# Fitting a nanobody to a CheW-like domain

A protein surface that mixes exposed rings with charged side chains poses a chemical problem. Covering the rings frees them from water, but covering a charge is costly unless a polar partner takes the water's place. Our target, a bacterial CheW-like domain-containing protein, presents such a surface to a nanobody. All structures and binding effects here are computed, and none has been tested at the bench.

Target sequence: MDVFITPEAQREIEALRAARPAASTWGFLVGHKRGFRFIVEKVFPAGSGRTLPDERLLVGLDGIWPGRTIGLFAVRPATAFKKAVLGPAWYGKLIIQMAGSAKAPAMRPSVVEFERKFFLAPVPLAPAGKEKGHE

Starting nanobody: EVQLVESGGGVVQPGGSLRLSCAASGFTISDYYMSWVRQAPGKGPEWVSAISGDTGRTYYADSVKGRFTISRDNSKNTLYLQMNSLRPEDTALYYCAKDIDTDSGYYVDISSQGTLVTVSS

In silico complex, binder last:
């Protein structure tokens, strides 16, 4: 299992990080799965700081775009965000966390998994420009 | 004292059905997320399904979606798992679990014996 982020989605996430240098921001990842790969096509900011992802929002978005909401992203994720995604509503969803540091803006993709408790299981990020050749 | 007692397991052929029950005491199940978790021989625990206490929304692992149905009867304080189209890979010891603490993450208490489901031809 790995993750490819389109150049457009990468630019969108970086713009959110740059536009609000000290803020926590989170939102939805829109895309699809292709074999064992998540393909992130778009991002939609949905909350900040003190707001948390609502499982009802996920169900509503899936009703509009079946199968297209593949996860969440968070820039400078709050501790409460990290805890909120560890539950049944987010099982199997992609969680991309991005550090706030300007010098090391690394994306950290994970999938919500379960082993005695829900946890974030790290998954590799596919190299830029290598969308093809994998399933 | 909080207690969860599972029942309804047994031996069934592939394609068959079983209904598991989980009788709860010492707390009201509609106040919590309630889950089914299973553990196959030689494997770690696998979360199967959950039902939200206040909304009644249901959640399923991909491996069981469309085949299993979680439900509850609040008047009996009992959780159920209807399992249809059973496969050999569904063979496991099944537990029900109470949501313990969202601040510490979703924790599953599996100190109970569970109920054994065996799917074999």
């Amino acid at each position: 299992m790995d993750v490819f982020i389109t150049p457009e989605a990468q630019r969108e996430i970086e713009a959110l990080r740059a536009a609000r240098p000290a803020a926590s921001t989170w939102g939805f990842l829109v895309g699809h799965k292709r074999g064992f790969r998540f393909i992130v096509e778009k991002v939609f900011p949905a909350g900040s700081g003190r707001t948390l992802p609502d499982e009802r929002l996920l169900v509503g978005l899936d009703g509009i775009w079946p199968g297209r909401t593949i996860g969440l992203f968070a820039v400078r994720p709050a501790t409460a965000f990290k805890k909120a995604v560890l539950g049944p509503a987010w099982y199997g969803k992609l969680i991309i966390q991005m550090a706030g540091s300007a010098k090391a803006p690394a994306m950290r993709p994970s999938v919500v998994e379960f082993e005695r408790k829900f946890f974030l299981a790290p998954v590799p990020l596919a190299p830029a420009g290598k969308e093809k050749g994998h399933e | 004292e909080v207690q969860l007692v599972e029942s309804g397991g047994g031996v069934v052929q592939p394609g068959g059905s079983l209904r598991l029950s989980c009788a709860a005491s010492g707390f009201t199940i509609s106040d919590y997320y309630m889950s089914w978790v299973r553990q196959a021989p030689g494997k770690g625990p696998e979360w199967v399904s959950a039902i939200s206490g206040d909304t009644g929304r249901t959640y399923y692992a991909d491996s069981v979606k469309g085949r299993f149905t979680i439900s509850r009867d609040n008047s009996k304080n009992t959780l159920y798992l209807q399992m249809n189209s059973l496969r050999p890979e569904d063979t496991a010891l099944y537990y029900c679990a109470k949501d313990i603490d969202t601040d510490s993450g979703y924790y599953v208490d599996i100190s109970s014996q569970g109920t054994l489901v065996t799917v074999s031809s």

Numbering runs sequentially along each chain rather than following an antibody scheme. At the start, binder Y33, W47, A50 and Y59 surround target P88, with both tyrosines hydrogen bonding to target E55. Binder V37, W47, A61, Y106 and V108 cover the target's aromatic Y91, F114 and F118. Each variant is built on the best design so far, called the template.

## Variant 1: Y33R and D103Q

Binder Y33 hydrogen bonds to target E55 and rests against P88, while binder D103 has no consistent partner. Our model estimates that the pair diminishes binding, so the template stays.

The variant cannot be placed reliably on the target. Losing the tyrosine's contacts is a plausible cause, though neither replacement is tested alone.

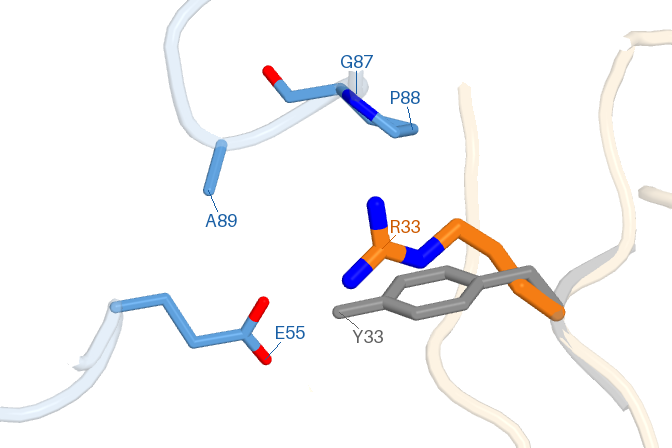
Y33R laid onto the template's pose, with the old side chain gray, the new one orange, and target E55, G87, P88 and A89 blue. Only one of the repeated predictions is pictured each time, with dashes for its possible hydrogen bonds; some don't hold up in repeat predictions, and the text doesn't count them.

## Variant 2: Y59F

Binder Y59 touches target P88 and A89 and hydrogen bonds to E55. Carrying Y59F, the binder is predicted to interact more weakly than the template.

No reliable pose emerges. Only a hydroxyl is removed, suggesting that this particular template depends on its hydrogen bond.

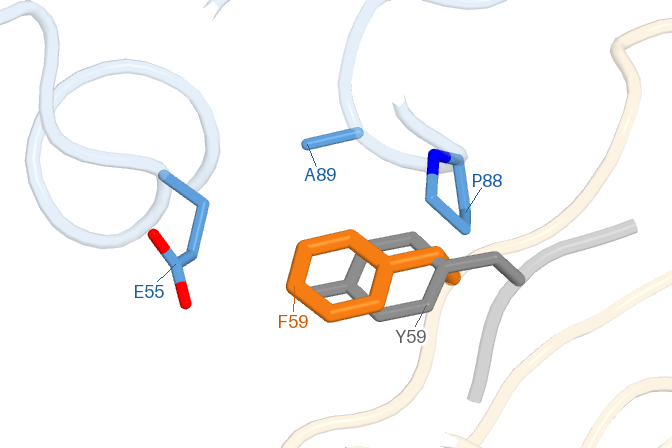
Y59F beside target E55, P88 and A89.

## Variant 3: R57N and V108S

Binder R57 grazes target E55 and V59, and binder V108 sits against target F114. The prediction for this pair: unfavorable.

Again the pose is uncertain. A small, polar serine probably suits the target's phenyl ring less than valine does, but R57N may contribute too.

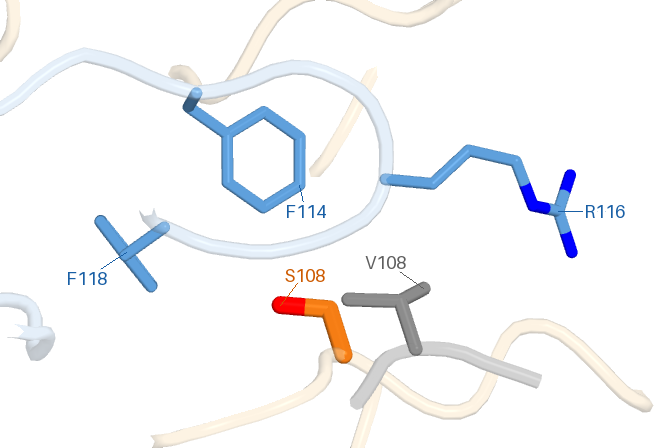
V108S near target F114, R116 and F118.

## Variant 4: R57F

This time binder R57, with its marginal contacts to target E55 and V59, changes alone. With R57F in place, the binder is predicted to outperform the template, and the replacement is kept.

The ring lies against target E55, R56 and V59, and binder T55 gains contact with that same arginine. Phenylalanine likely covers the nonpolar parts of these helix side chains while removing a positive charge near target R56.

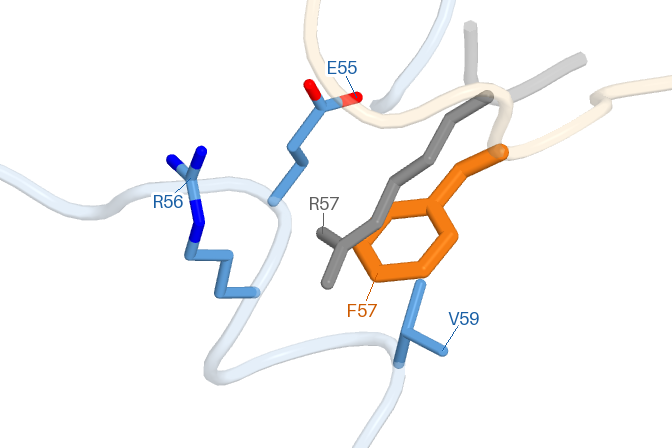
R57F with target E55, R56 and V59.

## Variant 5: Y59F

With F57 present, binder Y59 still hydrogen bonds to target E55 and contacts E55, P88 and A89. Our model estimates that Y59F boosts binding here, and it joins the template.

Binder F59 gives up the hydrogen bond, keeps the other contacts and reaches target V59. The two phenylalanines may form a nonpolar patch that makes the hydroxyl dispensable. The same replacement can have opposite effects with different neighbors.

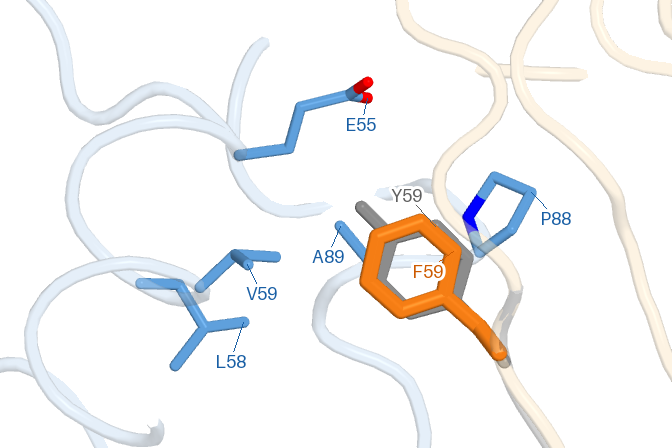
Y59F among target E55, L58, V59, P88 and A89.

## Variant 6: G105M

Binder G105 only brushes target K83 and L86. Carrying G105M, the binder forms a weaker predicted interaction than the template.

Methionine reaches target L86 and K117, and binder P45 meets target R116. However, binder D101 loses its salt bridge to target K83, and binder Y106 loses its backbone hydrogen bonds to target L86 and F118. Glycine may permit the loop shape those bonds require.

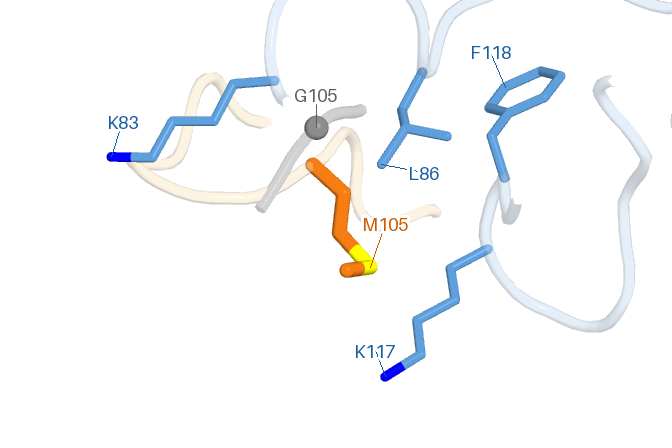
G105M with target K83, L86, K117 and F118.

## Variant 7: V108G

Binder V108 leans on target F114 and shares a backbone hydrogen bond with target R116. The computed effect of V108G: unfavorable.

Glycine holds no lasting contact, and binder Y106 loses its backbone bond to target L86 and its contacts with G87 and P88. Valine probably both covers the target's ring and steadies the binder's loop.

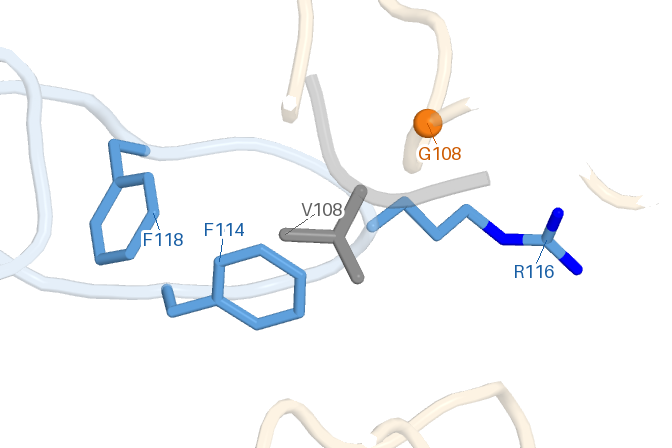
V108G beside target F114, R116 and F118.

## Variant 8: D99F and Y106W

Binder D99 skims target P88. Binder Y106 lies against target G87, P88 and F118, bonding backbone to backbone with L86 and F118. With both replacements in place, the binder is predicted to fall far short of the template.

F99 reaches target F114 and F118, and binder Y107 meets target K117. But W106 loses the backbone bond to target F118, and binder F59 loses target P88. Two enlarged side chains may overcrowd the area, though their effects cannot be separated.

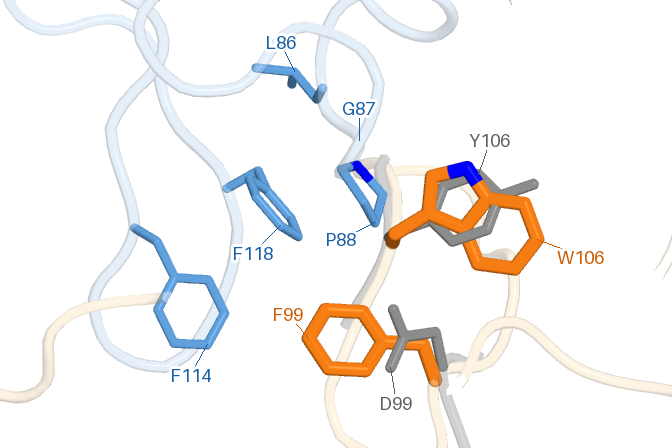
D99F and Y106W with target L86, G87, P88, F114 and F118.

## Variant 9: A50I

The methyl group of binder A50 sits against target P88. Our model estimates that A50I sharply diminishes binding.

There is no dependable pose to inspect, but the space beside the proline is probably too tight for isoleucine.

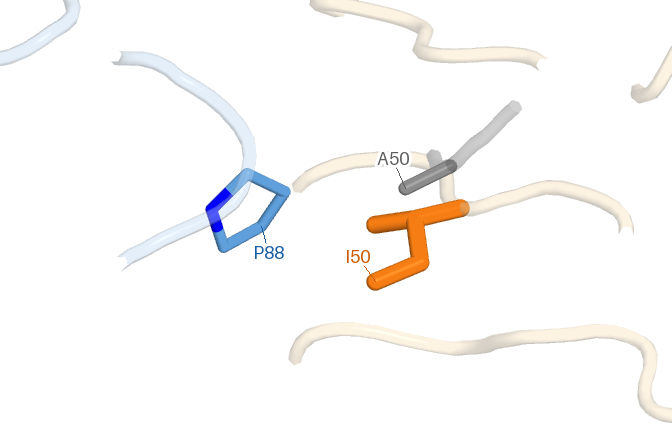
A50I next to target P88.

## Variant 10: D99L and Y107E

Binder D99 has only glancing contact with target P88, as does binder Y107 with target R116 and K117. Carrying both replacements, the binder is predicted to interact more strongly and becomes the new template.

L99 settles against target P88 and E107 against target K117, although binder D54 loses a salt bridge to target R56. Leucine may suit the proline better than a charged aspartate, and glutamate may suit its basic neighbors. Neither can be credited alone.

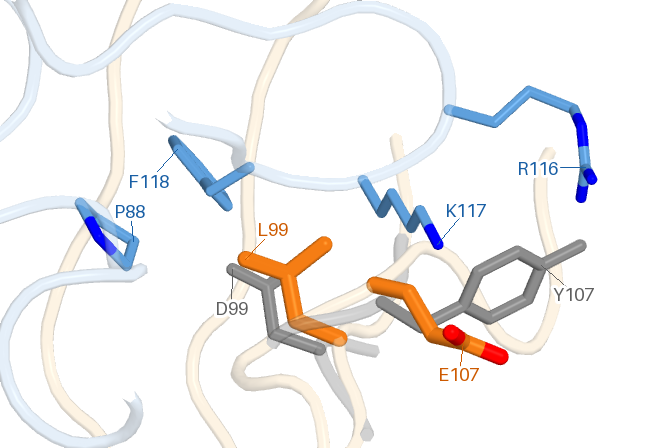
D99L and Y107E with target P88, R116, K117 and F118.

## Variant 11: F59V

Binder F59 spans target E55, V59, P88 and A89. The prediction for F59V: strongly unfavorable.

Valine retains target P88 and A89 but loses the other two. It appears too short to bridge both helical segments.

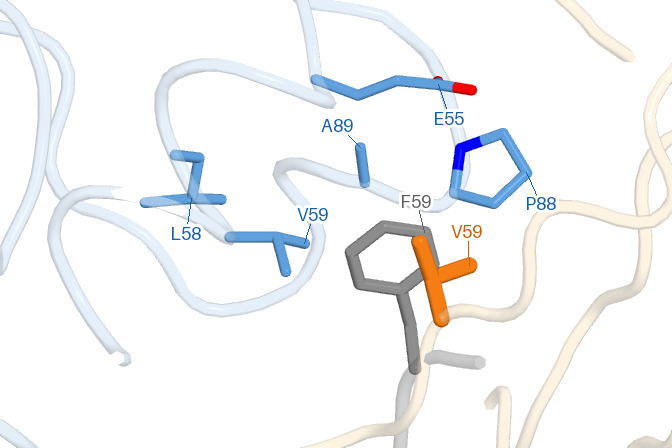
F59V among target E55, L58, V59, P88 and A89.

## Variant 12: Y33V and F59Y

Binder Y33 bonds to target E55 and touches P88, while binder F59 contacts target E55, V59, P88 and A89. With this pair in place, the binder is expected to underperform the template by a wide margin.

Y59 regains its hydrogen bond to target E55 but loses target V59, and V33 scarcely reaches target P88. Binder S52 and T55 also lose their hydrogen bonds to target E55. A hydroxyl at position 59 seemingly cannot offset these losses, though either replacement could contribute.

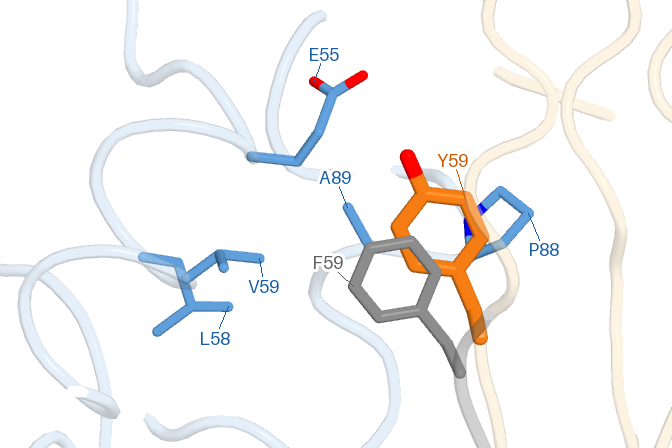
F59Y with target E55, L58, V59, P88 and A89.

## Variant 13: T102S

Binder T102 makes faint contact with target K83. Our model estimates that T102S leaves binding about the same, so the template keeps threonine.

S102 gains a backbone-mediated hydrogen bond to target K83. The contacts do not explain why this brings no clear benefit.

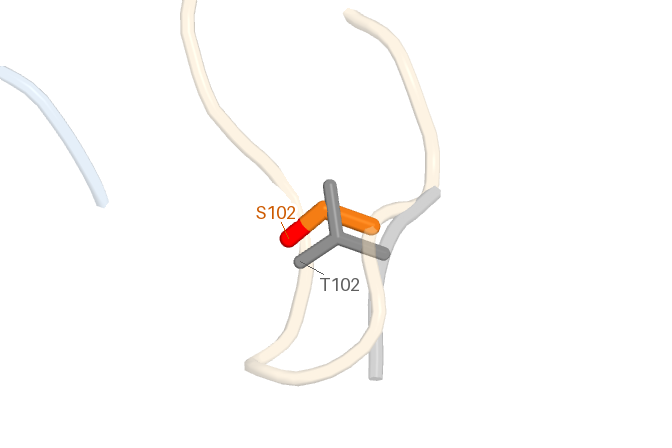
T102S, with no target residue close enough to draw.

## Variant 14: E107Q

Binder E107 lies alongside target K117. Carrying E107Q, the binder forms a predicted interaction that roughly matches the template's, and glutamate stays.

Glutamine keeps the same contact, suggesting that the negative charge matters little here.

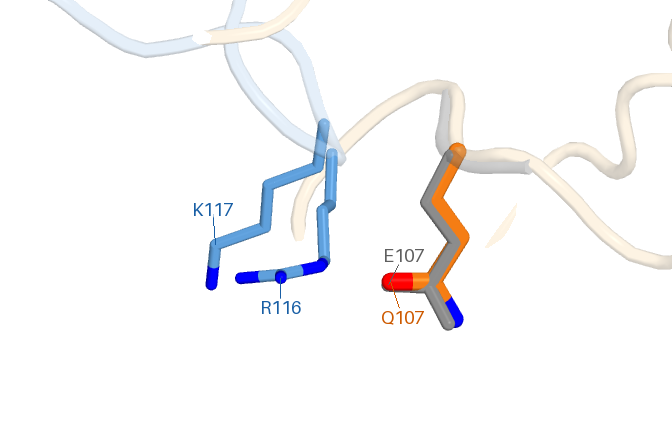
E107Q near target R116 and K117.

## Variant 15: Y33L

Binder Y33 offers a hydrogen bond to target E55 and a ring to target P88. With Y33L in place, the binder is predicted to perform far worse than the template.

Leucine still touches the proline, but target E55 loses its hydrogen bonds from binder positions 33, 52 and 55. New contacts, binder P45 with target F114 and a salt bridge from binder D62 to target K93, do not compensate. As Y33V also suggests, tyrosine likely organizes the polar network around the glutamate.

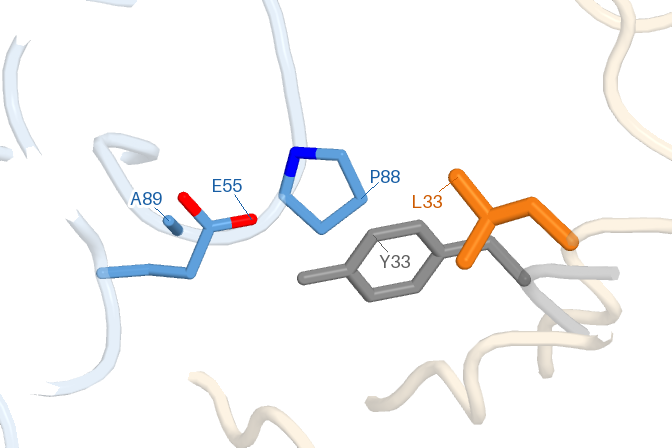
Y33L beside target E55, P88 and A89.

## The resulting design

The best design is variant 10, which carries R57F, Y59F, D99L and Y107E. It is predicted to bind far better than the starting nanobody, with a confidently modeled interface.

Final sequence: EVQLVESGGGVVQPGGSLRLSCAASGFTISDYYMSWVRQAPGKGPEWVSAISGDTGFTFYADSVKGRFTISRDNSKNTLYLQMNSLRPEDTALYYCAKLIDTDSGYEVDISSQGTLVTVSS

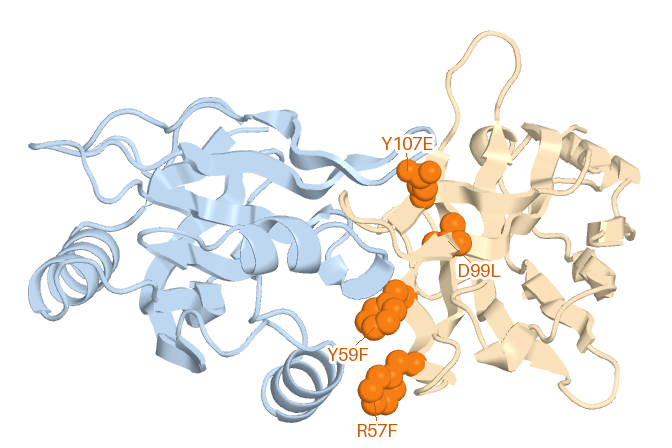
The final complex, with the target pale blue, the binder pale orange and the replaced side chains as orange spheres.

## What this target wants

The predictions favor a snug enclosure of target P88 by binder Y33, W47, A50, F59, L99 and Y106. Size appears to matter: position 50 does better small, and leucine at 99 belongs to a favorable pair, unlike the bulkier F99 with W106. Along the target helix bearing E55 and V59, they favor phenylalanine at binder 57 and, once that is present, at 59, with binder Y33, S52 and T55 supplying hydrogen bonds to the glutamate.

Binder V37, W47 and V108 give target F114 nonpolar cover. Glycine at binder 105 appears to preserve Y106's backbone bonds and D101's salt bridge, while positions 102 and 107 tolerate conservative replacements. The models argue against removing Y33, shrinking 59 or 108, and adding bulk that gains contacts at the expense of backbone hydrogen bonds.